Student: A glutamate on one of the target's helices meets both backbone and side chains of a nanobody's CDR2. The target is an HTH luxR-type domain-containing protein from Actinomycetes.

Target: MQGSSARLTEQELNVARLAREGLTNRDIGARLFISARTAEYHLRKVFTKLGIRGRAELKTALAELDSEAR

Starting nanobody: QVQLVESGGGLVQAGGSLRLSCAASGFTFPILIMRWYRQAPGKEREWVAAIFTKSGSTYYADSVKGRFTISRDNAKNTVYLQMNSLKPEDTAVYYCNVISISSGLIVYNYWGQGTQVTVSA

Predicted starting complex, target first:
């Protein structure tokens, strides 16, 4: 059996939460003072780390993470 | 110790059905997502289906939609893949994959050892 781990960084979480709210990569970049390309890079890292394929699954993943934090 | 044990693979004729199981045990942190992947000889491992543990939301690759159903038994931490209308193209080793996450936001990614599915023409 194979296992690996990776930490979700604060910047990755910031980008992911804004993406869940519907902001485009350009809008995320403006909000966080990074480029749209950098926002896209962070989102791809979040998708890879969480094993999801895109923004639609991101909403579900973040909602479940929030319920675990309670 | 984390363990993922797949079962239910085998040889089946085209048009037939199989049900795969993956039993997950030994997890310290909550399981977020349980998934199935497959790998045919000489090809890259490809995603097949996913189920989120709390909401029960399911997602499928286009190549299997309408034929495969992922489901989960919450009480047993077991995920299933019901495969109907099987085609020779579905021949592959099927892998169980589990994502869990700690309170420190460390994402753990675990793979099973795989179960062979062979679909004859």
């Amino acid at each position: 059996m194979q296992g690996s781990s990776a930490r979700l960084t604060e910047q990755e979480l910031n980008v992911a939460r804004l993406a869940r709210e519907g902001l485009t990569n350009r809008d995320i970049g403006a909000r966080l003072f990074i480029s749209a390309r950098t926002a896209e890079y962070h989102l791809r890292k979040v998708f890879t780390k969480l094993g999801i394929r895109g923004r639609a699954e991101l909403k579900t993943a973040l909602a479940e993470l929030d319920s675990e934090a309670r | 110790q984390v363990q993922l044990v797949e079962s239910g693979g085998g040889l089946v004729q085209a048009g037939g059905s199989l049900r795969l199981s993956c039993a997950a045990s030994g997890f310290t942190f909550p399981i977020l997502i349980m998934r199935w992947y497959r790998q045919a000889p000489g090809k890259e491992r490809e995603w097949v289906a996913a189920i989120f543990t709390k909401s029960g939301s399911t997602y499928y690759a286009d190549s299997v939609k309408g034929r495969f159903t992922i489901s989960r038994d919450n009480a047993k931490n077991t995920v299933y893949l019901q495969m109907n209308s099987l085609k020779p193209e579905d021949t592959a080793v099927y892998y169980c994959n589990v994502i869990s996450i700690s309170s420190g936001l460390i994402v753990y990614n675990y793979w099973g050892q795989g179960t062979q599915v062979t679909v004859s023409a």

Tutor: That is target E64, numbering each chain sequentially rather than by an antibody scheme. All structures and binding effects here are computed, not measured. Each mutant builds on the best design so far, the template.

Student: Binder I99, in CDR3, grazes target L50. Assume I99->S is introduced. Is binding predicted to drop?

Tutor: No, it's predicted to rise, so this becomes the template. Serine still grazes L50, while binder R35 gains a hydrogen bond to the L50 backbone. The smaller side chain may give the arginine room.

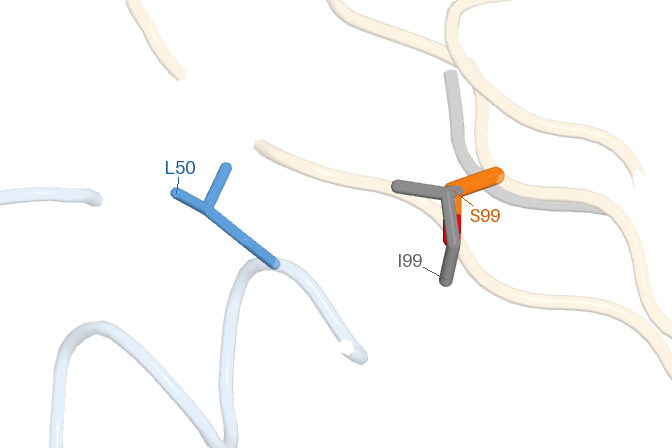
I99->S beside target L50, with the old side chain gray, the new one orange and target residues blue. Each close-up shows one of several predicted models, with close polar atoms joined by dashes; the discussion ignores those that don't recur across predictions.

Student: Binder Y108 rests on target S5. Categorise Y108->F: affinity-enhancing, affinity-reducing or affinity-neutral?

Tutor: Affinity-neutral, as predicted, and the template stays. Phenylalanine also rests on S5, suggesting the hydroxyl adds little.

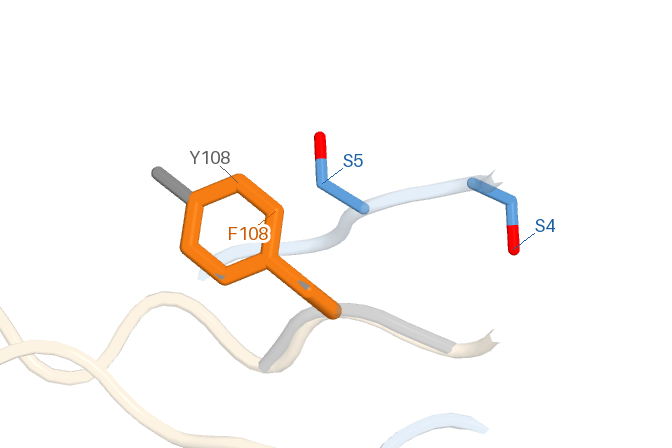
Y108->F with target S4 and S5.

Student: Binder F52 covers target E57, T60, A61 and E64; S55 hydrogen-bonds to E64; L105 pairs backbones with target L8. F52->L, S55->N and L105->Y: keep or toss?

Tutor: Toss; predicted binding worsens greatly. The complex cannot be modelled reliably. Losing the broad ring against the helix might matter, but no replacement is isolated.

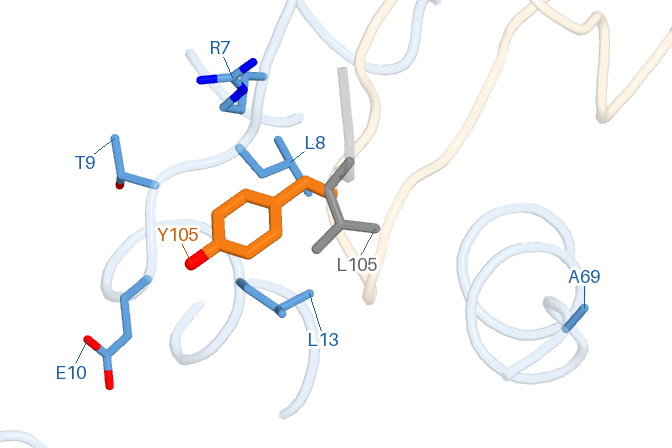
L105->Y near target R7, L8, L13 and A69.

Student: Binder R35 hydrogen-bonds to the backbone of target L50 and G51, while T53 brushes target E64 and G104 brushes R7. Is predicted binding lower or higher after R35->Y, T53->I and G104->A?

Tutor: Much lower, so the template stays. Tyrosine keeps those bonds and the light contacts persist, leaving the drop unexplained.

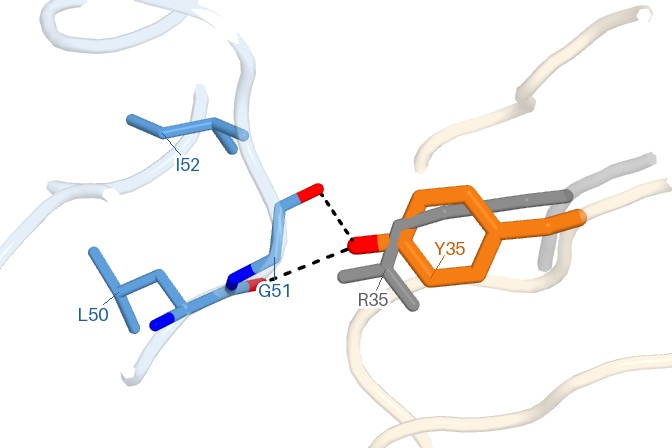
R35->Y with target L50, G51 and I52.

Student: Binder F52 lies along the helix, K54 bonds to target E64 and S67 and forms a salt bridge with E68, and I101 contacts L65 and E68. Assume F52->L, K54->Q and I101->Y. Is binding predicted to drop?

Tutor: Yes, steeply, so we discard them. No dependable binding arrangement emerges. F52->L recurs, but glutamine also removes a charge and tyrosine adds bulk.

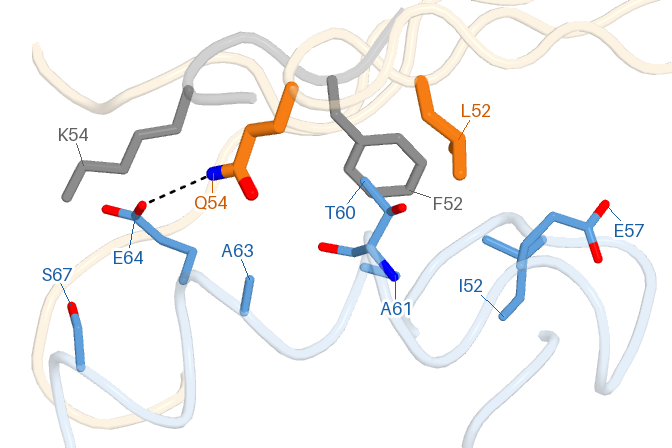
F52->L and K54->Q facing target T60, A61, E64 and S67.

Student: Binder T53, S99 and G104 lightly touch target E64, L50 and R7, respectively. How would you categorise T53->W, S99->Y and G104->V?

Tutor: Strongly affinity-reducing in the prediction, and not retained. Y99 presses against target K49, L50 and G51, but binder R35 loses its bond to L50. Crowding is plausible, though all these side chains grow.

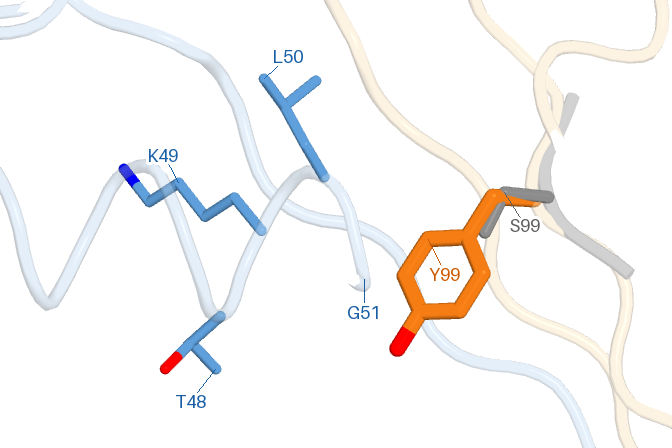
S99->Y beside target K49, L50 and G51.

Student: Binder I106 leans on target R7. I106->T: keep or toss, binding-wise?

Tutor: Keep; predicted binding improves, giving a new template. Threonine only skims target S5, A6 and R7. It may suit these fairly polar surroundings, and its branched shape still favors an extended strand.

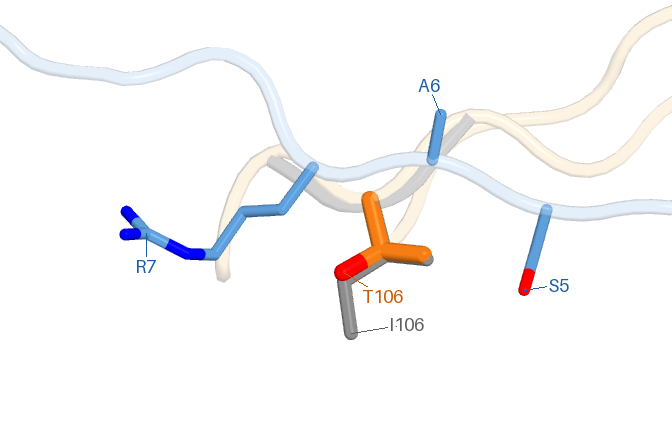
I106->T alongside target S5, A6 and R7.

Student: Binder I33 just reaches target L50 and I52, and T53 grazes E64. Is predicted binding lower or higher after I33->S and T53->I?

Tutor: Far lower; the template stands. S33 has no consistent target contact, I53 still grazes E64, and binder K54 stops leaning on S67. Binder G104 gains a backbone bond to R7 and L105 reaches L65, without compensating. Perhaps I33 supports the loops, or position 53 tolerates isoleucine poorly.

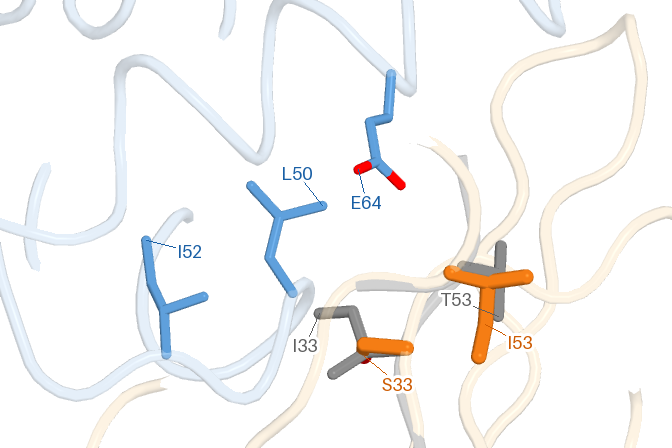
I33->S and T53->I with target L50, I52 and E64.

Student: Binder S55 bonds to target E64 through backbone and side chain, and S99 grazes L50. Assume S55->T and S99->I. Is a drop predicted?

Tutor: Yes, a large one, so neither stays. Threonine keeps the E64 bonds and binder W111 gains backbone pairing with target Q2, but R35 loses its L50 bond. Restoring I99 probably contributes, given its earlier effect.

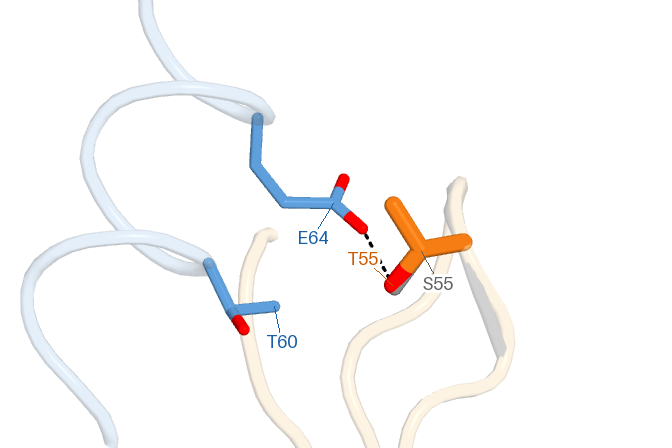
S55->T near target T60 and E64.

Student: Binder V107 pairs backbones with target A6 and nestles against L8 and K49; Y108 rests on S5. Which category fits V107->A with Y108->D?

Tutor: Predicted to be sharply affinity-reducing, so the template holds. The binder's placement becomes uncertain. Valine and tyrosine favor strands more than alanine and aspartate do, so the pairing may weaken.

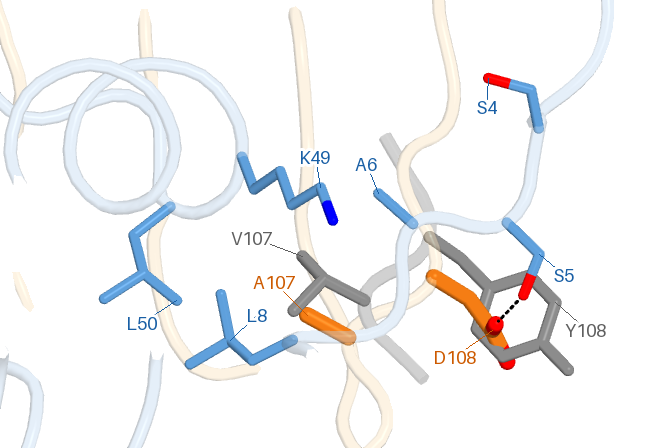
V107->A and Y108->D with target S5, A6, L8 and K49.

Student: Binder L32 contacts target E64, and T106 skims S5, A6 and R7. L32->V with T106->I: keep or toss?

Tutor: Toss; predicted binding worsens. V32 contacts E68 instead, I106 leans on R7, and binder S55 loses a bond to E64. Undoing the helpful threonine could suffice, so valine's share is unclear.

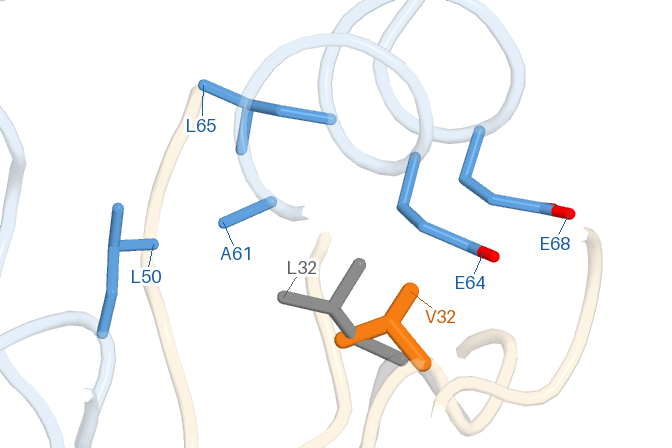
L32->V near target E64, L65 and E68.

Student: Binder K54 lies against and bonds to target E64 and S67, while S99 grazes L50. Lower or higher predicted binding after K54->R and S99->I?

Tutor: Much lower, and the template is unchanged. Arginine trades the S67 hydrogen bond for a salt bridge with E68. Binder R35 again loses its L50 bond, so I99 is a suspect, though arginine isn't cleared.

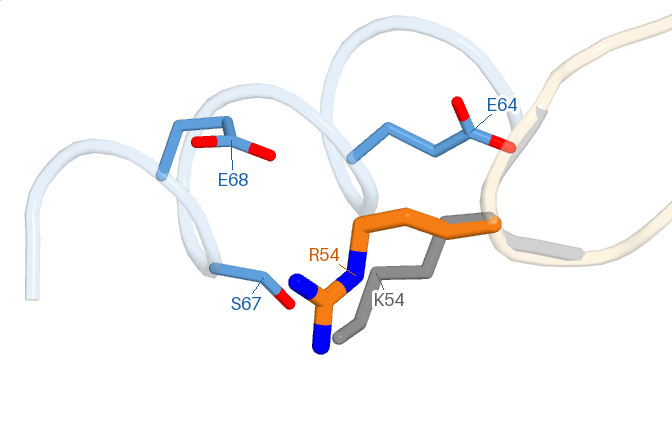
K54->R with target E64, S67 and E68.

Student: Binder L105 pairs backbones with target L8 and touches L13; Y108 rests on S5. Assume L105->Y and Y108->H. Is binding predicted to drop?

Tutor: No, it's predicted to rise, and both enter the template. Y105 keeps the pairing, lies against target L13, L65, D66 and A69, and hydrogen-bonds to R17 and D66. H108 hydrogen-bonds to S5, while binder V107 loses its L8 contact. A hydroxyl-tipped ring seems suited to this greasy pocket with charged edges, though the replacements share the credit.

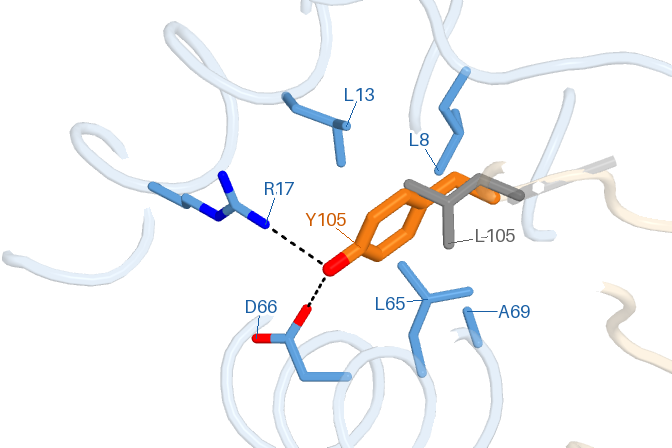
L105->Y among target L8, L13, R17, L65, D66 and A69.

Student: Binder G104 brushes target R7, L8 and A69; V107 pairs with A6; Y110 lies over G3. Can you categorise G104->L, V107->S and Y110->S?

Tutor: Heavily affinity-reducing, by prediction, so none is kept. The modelled complex is too uncertain to read. Losing glycine's flexibility or the strand-favoring side chains could disturb CDR3.

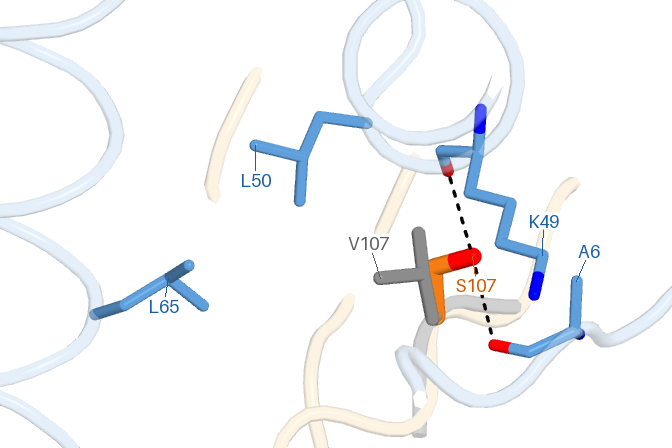
V107->S near target A6, K49, L50 and L65.

Student: Binder R35 bonds to the backbone of target L50 and G51, G56 has no lasting contact, and S103 grazes A69. R35->L, G56->N and S103->Y: keep or toss?

Tutor: Keep; predicted binding improves, and the template takes all three. L35 sits against G51 without those bonds, N56 makes no regular contact, and Y103 grazes A69. Binder W47 now hydrogen-bonds to the backbone of G51, and Y60's backbone to target R53. The framework may settle closer, but no replacement can be singled out. Evidently the arginine's bonds are dispensable here.

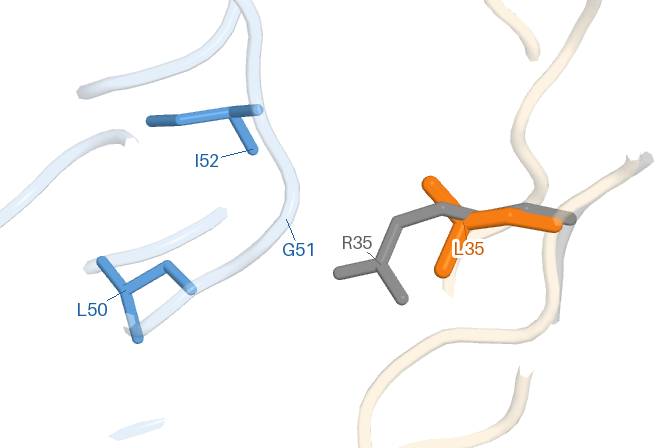
R35->L with target L50, G51 and I52.

Student: Binder Y105 fills its pocket, bonding to target R17 and D66, and H108 bonds to S5. Is predicted binding lower or higher after Y105->L and H108->Y?

Tutor: Lower, so the template remains. Leucine retains the L8 pairing and touches L65 and A69, but the R17, D66 and S5 hydrogen bonds vanish. Binder T53 gains a backbone bond to E64, apparently not enough. This supports the earlier pair without separating its members.

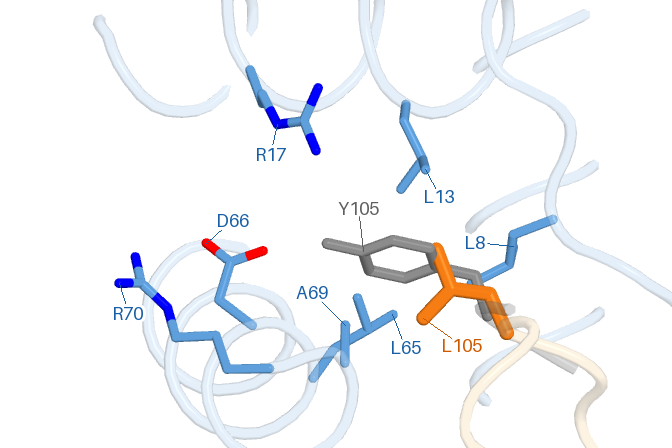
Y105->L among target L13, R17, L65, D66 and A69.

Student: Which design is best overall?

Tutor: The one carrying R35->L, G56->N, I99->S, S103->Y, L105->Y, I106->T and Y108->H. It is confidently modelled and predicted to bind far better than the start.

Final nanobody: QVQLVESGGGLVQAGGSLRLSCAASGFTFPILIMLWYRQAPGKEREWVAAIFTKSNSTYYADSVKGRFTISRDNAKNTVYLQMNSLKPEDTAVYYCNVSSISYGYTVHNYWGQGTQVTVSA

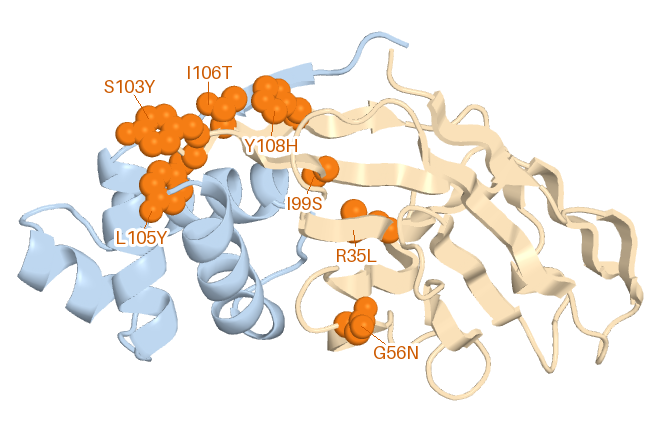
The whole final complex, target pale blue and binder pale orange, with side chains that differ from the start as orange spheres.

Student: What does this target want from a binder?

Tutor: The predictions favor a CDR3 strand pairing through binder 105, 107 and 109 with target L8, A6 and S4. They favor valine at 107, polar threonine at 106, and tyrosine at 105 together with histidine at 108, supplying hydrogen bonds to R17, D66 and S5.

Against the helix bearing target E64, they favor retaining binder L32, aromatic F52 and Y59, and the hydrogen-bonding K54 and S55. Near target L50 and G51, they favor small serine at binder 99 and accommodate leucine at 35, with W47 bonding to the target backbone.

They argue against bulk at binder 99. More tentatively, since these replacements come only in combination, they disfavor shrinking F52 or V107 and enlarging T53 or G104.